Our starting design is an antibody Fv that has no dependable predicted pose on its target, the J domain of curved DNA-binding protein from Escherichia coli. Every structure and every shift in binding we discuss comes from computation, not measurement.

Here is the target: DYYAIMGVKPTDDLKTIKTAYRRLARKYHPDVSKEPDAEARFKEVAEAWEVLSDEQRRAEYDQMW

And here is the starting design: VH: QVQLVQSGAEVKKPGSSVKVSCKASGGSLFDYGVHWVRQAPGQGLEWMGGIFPLLEADDYNQRFKGRVTITADESTSTAYMELSSLRSEDTAVYYCARPPSLGTSSGGFAYWGQGTLVTVSS VL: DIVMTQTPLSLSVTPGQPASISCRSSQSYVSSNGKTSVHWYLQKPGQSPQLLIYFASNRASGVPDRFSGSGSGTDFTLKISRVEAEDVGVYYCMQTHKFRSTFGQGTKLEIK

A model of the two together, with the target as the first chain:
Amino acid sequence: DYYAIMGVKPTDDLKTIKTAYRRLARKYHPDVSKEPDAEARFKEVAEAWEVLSDEQRRAEYDQMW
Amino acid sequence: QVQLVQSGAEVKKPGSSVKVSCKASGGSLFDYGVHWVRQAPGQGLEWMGGIFPLLEADDYNQRFKGRVTITADESTSTAYMELSSLRSEDTAVYYCARPPSLGTSSGGFAYWGQGTLVTVSS
Amino acid sequence: DIVMTQTPLSLSVTPGQPASISCRSSQSYVSSNGKTSVHWYLQKPGQSPQLLIYFASNRASGVPDRFSGSGSGTDFTLKISRVEAEDVGVYYCMQTHKFRSTFGQGTKLEIK
């Protein structure tokens, strides 16, 4: 669930999702993160962002749920 | 596809400054790092520095000792490299380069600009 | 500062024969994600550099499988199993230490 990965609601606008993306990306970025699972989390966050940041891909994702 | 398009060639006098632009098309510069690499005639590649807007950080090769400033403008997807106090040995082709869209800054430079020749002569 | 030393600096190869380029780092470094941040680039004549190998051994998108990278610690190798005419140019290794990058001197590959 991409919305859960991002810590946002499916009803949130792109601005809210972008803010969440940048916060999570900074937290888990491999160059700076101290988190033990940073690389795996960063990949999850990046994948979710790639879908949710594009209007068409987000709409297609939403149809699947 | 991400493409990096740089500003045109410049001829400068010693002691002046140059500012080279690098515009991303088909992608964002703000969420990824932007690096600048130069190549003097007949010479190898030399990393100058990079800016990491997502991380609110930058870093520079100490060889340039405060002469280089790298900035980015999110609204235009454009990065800039300014080199001050130019010397004849600064004559080079200057490249901007960027990591993969979903990779880390340590993952190599997947995208390169076409290069900008800067000639410093009196 | 990290120094990356390439050998040889020049290489002349008969088409179809293998080629090997070595890169030695003055300092071993593994990034915070556990990966060796050593990468290889090819600069063909008149072109910008292009990424060939990242994290020592991974081929970049579109790079033929005749190119391979290996190594760890301070010693790294780029191999071309069968050199083709399109492979001419200058090969660079690069190491990234945190936010900083250092290139090797380059290895010019020519066809005999």
């Amino acid at each position: 669930d991409y919305y859960a990965i991002m810590g946002v609601k499916p009803t949130d606008d792109l601005k809210t999702i972008k803010t969440a993306y940048r916060r999570l990306a900074r937290k888990y970025h491999p160059d700076v993160s101290k988190e033990p699972d940073a690389e795996a989390r960063f990949k999850e966050v990046a994948e979710a962002w790639e879908v949710l940041s594009d209007e068409q891909r987000r709409a297609e994702y939403d149809q699947m749920w | 596809q991400v493409q990096l398009v740089q500003s045109g060639a410049e001829v400068k006098k010693p002691g002046s400054s140059v500012k080279v632009s690098c515009k991303a098309s088909g992608g964002s510069l703000f969420d990824y790092g932007v690096h600048w690499v130069r190549q003097a005639p007949g010479q190898g590649l030399e990393w100058m520095g990079g800016i990491f807007p997502l991380l609110e950080a930058d870093d520079y090769n100490q060889r340039f000792k405060g002469r280089v400033t790298i900035t980015a403008d999110e609204s235009t997807s454009t990065a800039y490299m300014e080199l001050s106090s130019l010397r004849s040995e600064d004559t080079a082709v200057y490249y901007c380069a960027r990591p993969p869209s979903l990779g880390t800054s340590s993952g190599g430079f997947a995208y390169w600009g076409q290069g900008t020749l800067v000639t410093v002569s009196s | 500062d990290i120094v990356m030393t390439q050998t040889p600096l020049s290489l002349s190869v008969t088409p179809g024969q293998p080629a090997s380029i070595s890169c030695r780092s003055s300092q071993s470094y593994v990034s915070s994600n556990g990966k060796t941040s050593v990468h290889w680039y090819l600069q063909k004549p008149g072109q910008s550099p292009q990424l060939l190998i990242y994290f020592a051994s991974n081929r970049a998108s579109g790079v033929p499988d005749r190119f391979s990278g290996s190594g760890s610690g301070t010693d790294f190798t780029l191999k071309i199993s069968r050199v083709e005419a399109e492979d001419v140019g200058v090969y660079y290794c690069m190491q990234t230490h945190k936010f900083r990058s250092t290139f090797g001197q380059g290895t010019k590959l020519e066809i005999k």

Numbering runs sequentially along each chain, and antibody residues are marked heavy or light. Each trial is compared with the parent sequence, the best design up to that point.

We begin with heavy L55H, in CDR-H2. Without a settled pose, we cannot say what the leucine touches. The variant is inferior by the score. Its placement is uncertain too, so no contacts explain the result, and the leucine stays.

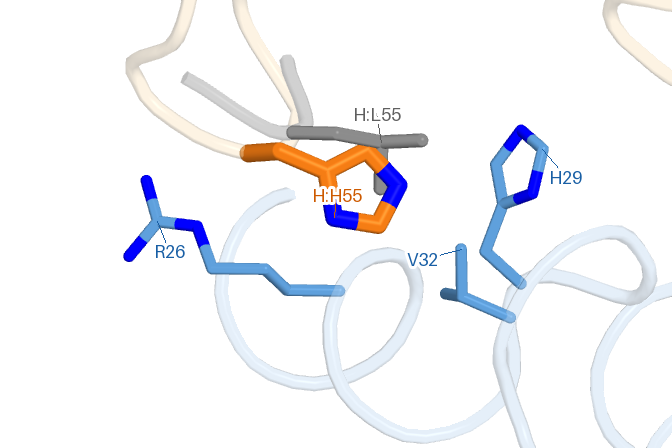
Heavy L55H is shown with the old side chain in gray, the new one in orange, and target R26, H29 and V32 in blue. Dashes in these pictures mark polar contacts in a single prediction; the text follows the consensus of the predictions, so the two can differ.

Next, light F99Y adds a hydroxyl to a CDR-L3 ring whose partners are likewise unknown. This design is expected to be a stronger binder, and it becomes the parent sequence. We now have a pose, in which the tyrosine just grazes target D31 and V32. A more polar ring may suit that loop, though so faint a contact hardly explains the gain.

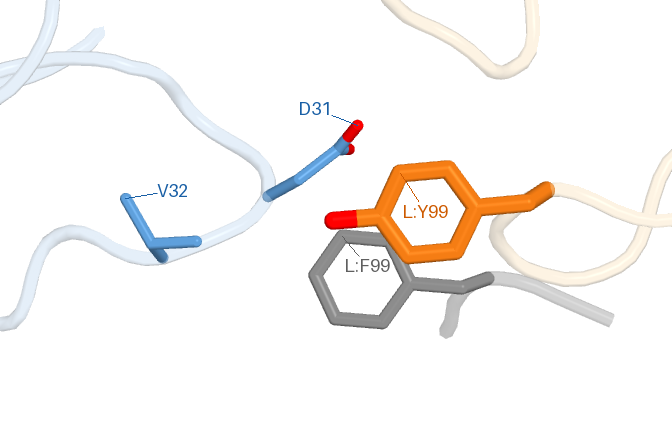
Light F99Y appears with target D31 and V32.

Heavy P53S replaces a CDR-H2 proline that has no consistent partner on the target. The result is slightly superior by the score, and we carry it forward. The serine makes a backbone hydrogen bond with target R22, and heavy F30 settles against target K18, Y21 and W49. In exchange, heavy D31 and E74 lose salt bridges to target R22, and heavy L54 loses a backbone hydrogen bond to target R26. Removing proline's constraint probably lets the loops reseat, and the trade may be why the gain is small.

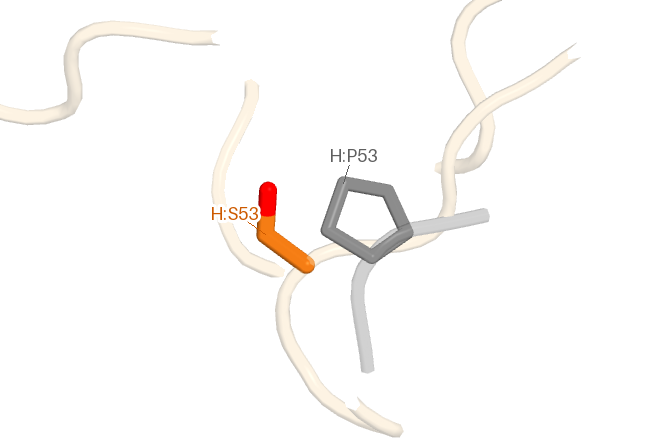
Heavy P53S is shown with no target residue near enough to draw.

Now we pair heavy F30A with heavy S105Y. The phenylalanine, in CDR-H1, lies against target K18, Y21, R22 and W49, while the serine, in CDR-H3, hydrogen-bonds to target D31 through backbone and side chain. We get what is expected to be a weaker binder, and keep neither change. The pose becomes unreliable. Losing the aromatic surface could be responsible, as could crowding a small polar site, but this trial cannot separate the two.

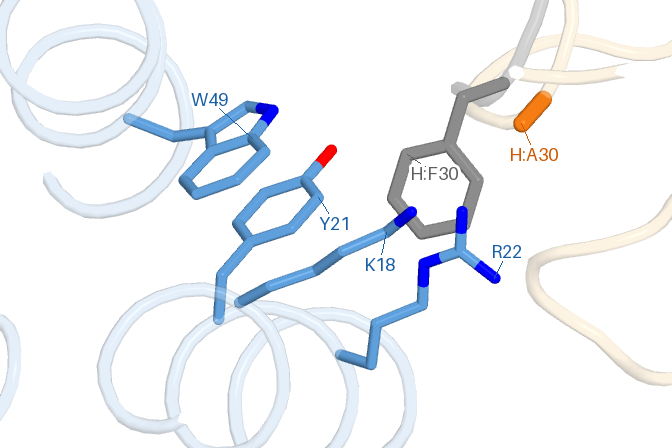
Heavy F30A is drawn with target K18, Y21, R22 and W49.

Heavy L102V and light N33K also come together. The CDR-H3 leucine rests on target A46, and the CDR-L1 asparagine brushes target P30 and E39. By the score the pair is inferior, so the parent sequence stands. The antibody can no longer be placed with confidence. Perhaps valine lacks the reach, or lysine fits poorly, but neither is tested alone.

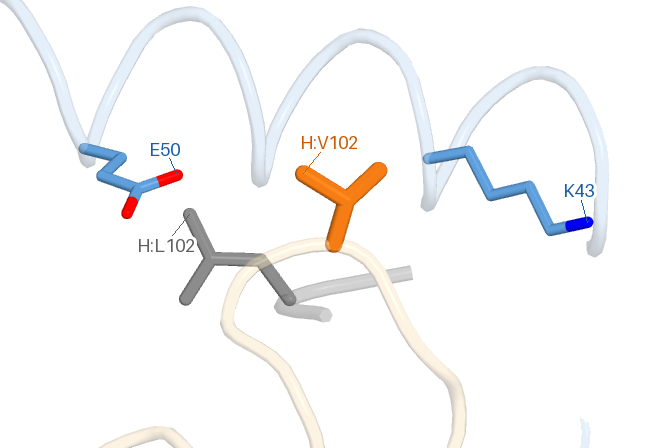
Heavy L102V is shown with target K43 and E50, the old binder overlaid on the new pose.

Consider heavy E56W. This CDR-H2 glutamate lies along target R22 and forms a salt bridge with target R26. With tryptophan, the design is expected to be a weaker binder, and we set it aside. No clear pose remains. A negative charge likely suits these arginines better than a bulky neutral ring does.

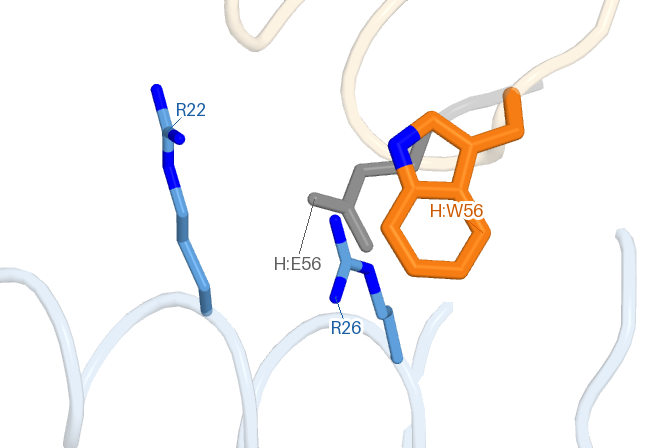
Heavy E56W appears beside target R22 and R26.

In the same loop, heavy L54M changes a leucine that nestles against target Y21, R22 and A25 and makes a backbone hydrogen bond to that arginine. Methionine proves inferior by the score and is dropped. The pose again becomes doubtful. Both side chains are hydrophobic, which suggests that leucine's branched shape matters here.

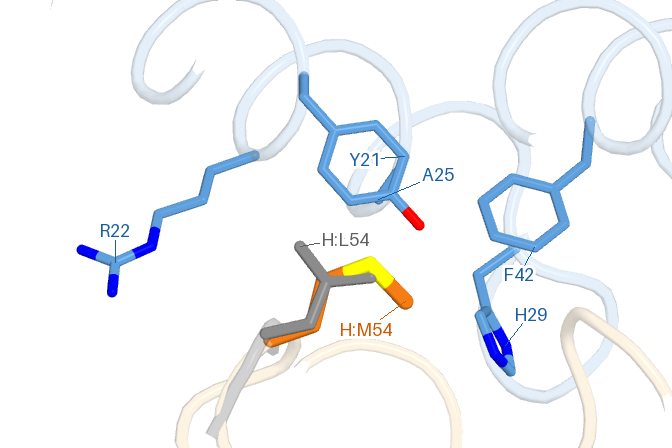
Heavy L54M is drawn among target Y21, R22, A25, H29 and F42.

Heavy G103L puts a side chain on a CDR-H3 glycine that only skims target H29, P30 and F42. The expectation is a weaker binder, so the parent sequence is unchanged. The leucine does meet target F42 and K43. Heavy L102 also gains contacts with target H29 and E50, and heavy E74 regains its salt bridge to target R22. But heavy F30 leaves target W49, and heavy S53 and L54 lose their backbone hydrogen bonds to target R22. In this sequence, making room for leucine seems to cost more than it returns.

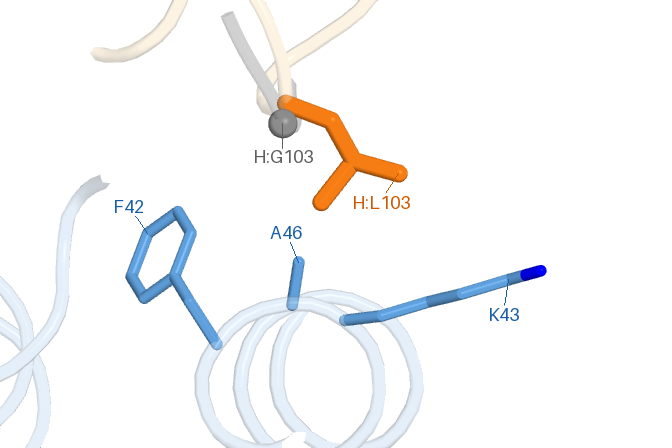
Heavy G103L is shown with target F42, K43 and A46.

Back in CDR-H2, heavy F52L replaces a ring that leans on target H29. This change is superior by the score, and we adopt it. Leucine keeps the histidine contact, and light Y99 now sits against target D31. The smaller side chain may let that target loop fit more snugly.

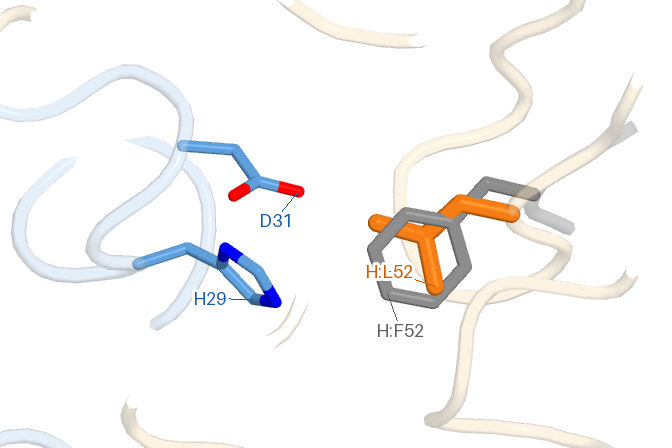
Heavy F52L appears with target H29 and D31.

We then combine heavy D31S and heavy P99V. The CDR-H1 aspartate touches and hydrogen-bonds to target Y21, while the CDR-H3 proline has no lasting contact. The design is about level by the score, and we leave both changes behind. Serine preserves both interactions with the tyrosine, and valine finds no regular partner. Heavy Y32 gains a hydrogen bond to target E50, and heavy T104 meets target P30. Meanwhile heavy L52, light S32 and light K35 lose their holds on target H29, P30 and E39, respectively. Gains and losses plausibly cancel.

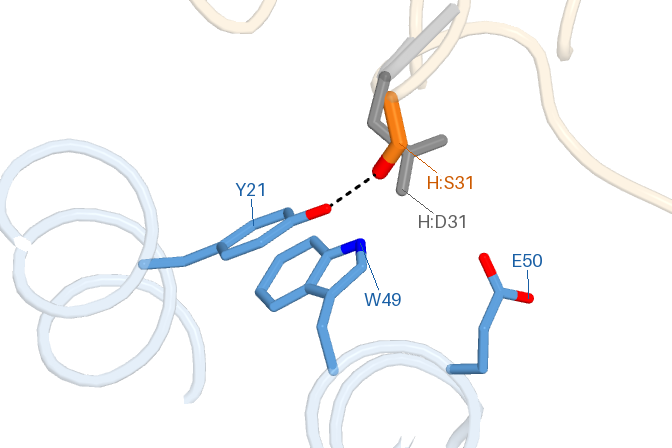
Heavy D31S is drawn with target Y21, W49 and E50.

Light S31D adds a charge at a CDR-L1 position with no persistent target contact. Predicted binding is about the same, so serine stays. The aspartate does not engage the target either. Light N33 gains a hydrogen bond to target E39, perhaps offsetting light K35's lost salt bridge to that residue and the lost packing of heavy L55 on target V32 and light Y99 on target D31.

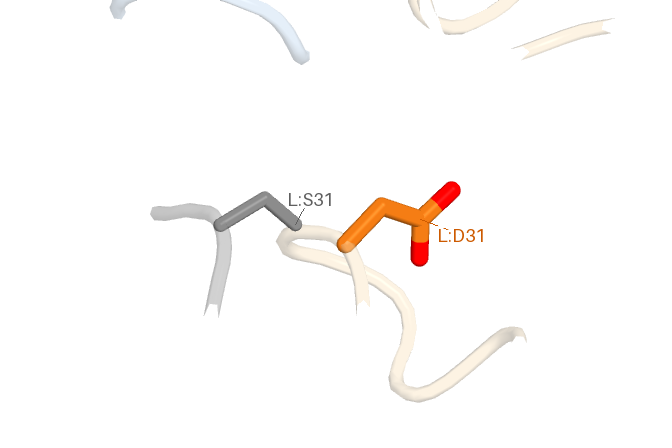
Light S31D is shown with no target residue within drawing range.

Now heavy G103L is tried with light S101G. In the current parent sequence, the glycine lightly touches target P30 and E39, and the CDR-L3 serine has no stable contact. Together they give what is expected to be a stronger binder, and both are kept. The leucine lies against target E39 and K43, presumably along their hydrocarbon stems. Light K35 loses its salt bridge to target E39 and light Y99 its packing on target D31, but this time the CDR-H2 backbone hydrogen bonds survive. Light S101G, the earlier heavy F52L, or both may help accommodate the leucine. We cannot credit either new change alone.

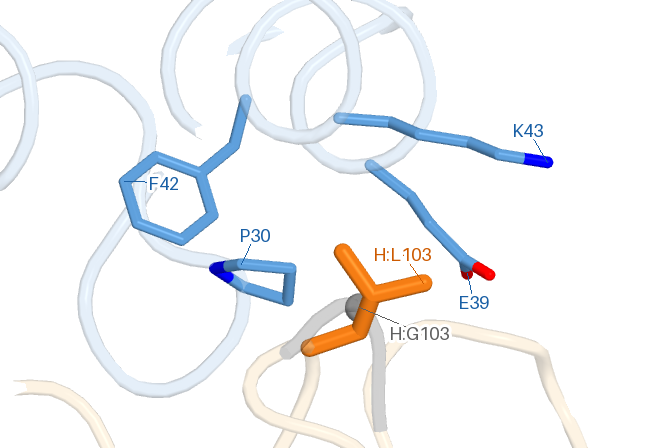
Heavy G103L appears with target P30, E39, F42 and K43.

Heavy S28T adds a methyl group to a CDR-H1 serine with no regular target partner. By the score it is roughly a tie, and we retain serine. Threonine is similarly unengaged, which probably explains the indifference. Elsewhere, heavy L103 picks up target P30 while heavy T104 loses its hydrogen bond to target D31.

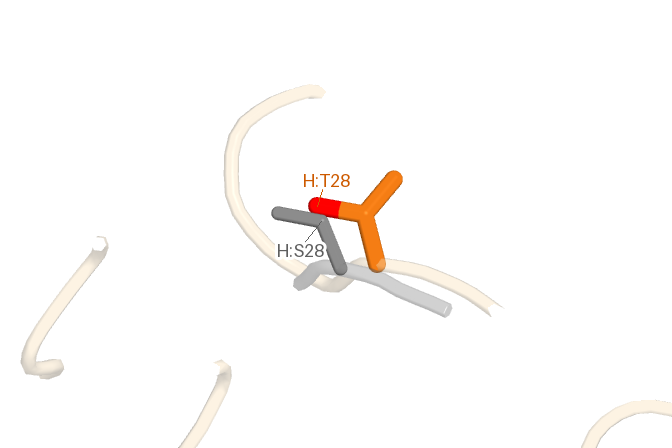
Heavy S28T is shown without target residues, none being close enough.

Heavy L102R replaces a leucine that contacts target F42 and A46 and makes a backbone hydrogen bond to target H29. The variant is expected to bind about as well, and the parent sequence holds. Arginine keeps the hydrogen bond and the alanine contact, and trades target F42 for a salt bridge with target E50. Heavy L103 shifts from target E39 to F42, while light N33 and Y99 meet target E39 and D31, respectively. Charge pairing and these adjustments seem to compensate for the lost packing.

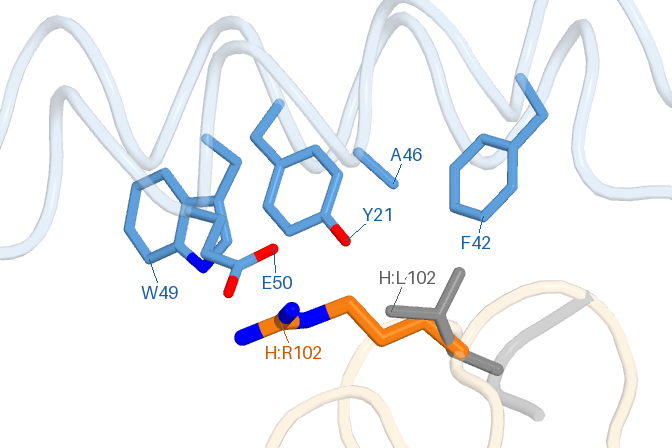
Heavy L102R is drawn with target Y21, F42, A46, W49 and E50.

The best design therefore carries heavy F52L, P53S and G103L with light F99Y and S101G. It is far superior to the start by the score, although its predicted interface is only moderately confident.

Here is its sequence: VH: QVQLVQSGAEVKKPGSSVKVSCKASGGSLFDYGVHWVRQAPGQGLEWMGGILSLLEADDYNQRFKGRVTITADESTSTAYMELSSLRSEDTAVYYCARPPSLLTSSGGFAYWGQGTLVTVSS VL: DIVMTQTPLSLSVTPGQPASISCRSSQSYVSSNGKTSVHWYLQKPGQSPQLLIYFASNRASGVPDRFSGSGSGTDFTLKISRVEAEDVGVYYCMQTHKYRGTFGQGTKLEIK

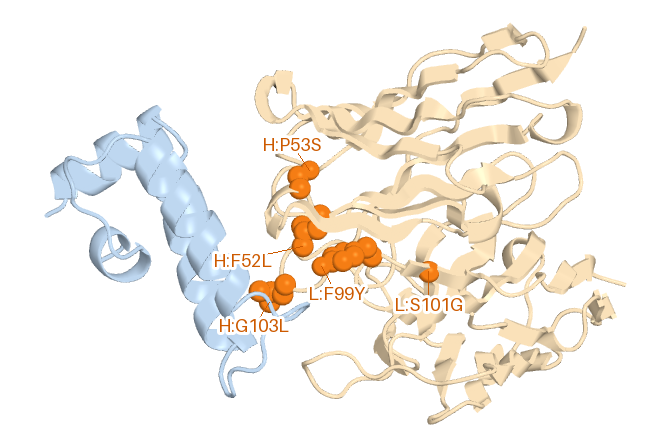
The whole final complex shows the target in pale blue, the binder in pale orange, and side chains that differ from the start as orange spheres.

So what does this target want? The predictions favor an interface carried by the heavy chain. Aromatic heavy F30 covers target K18, Y21, R22 and W49, and a hydrogen-bonding side chain at heavy 31 meets target Y21. Leucines at heavy 52, 54 and 55 cover the surface from target Y21 to V32, with serine preferred slightly to proline at heavy 53. Acidic heavy E56 pairs with target R22 and R26, and heavy E74, in the framework, with target K18.

In CDR-H3, the predictions favor leucine or arginine at heavy 102, and small hydroxyl side chains at heavy 104 and 105 face target D31. Leucine at heavy 103 is favored only in company, here with heavy L52 and light G101. At light 99, tyrosine is preferred to phenylalanine.

They argue against histidine at heavy 55, methionine at heavy 54 and tryptophan at heavy 56. They also disfavor heavy F30A with heavy S105Y, and heavy L102V with light N33K, though we know those changes only as pairs.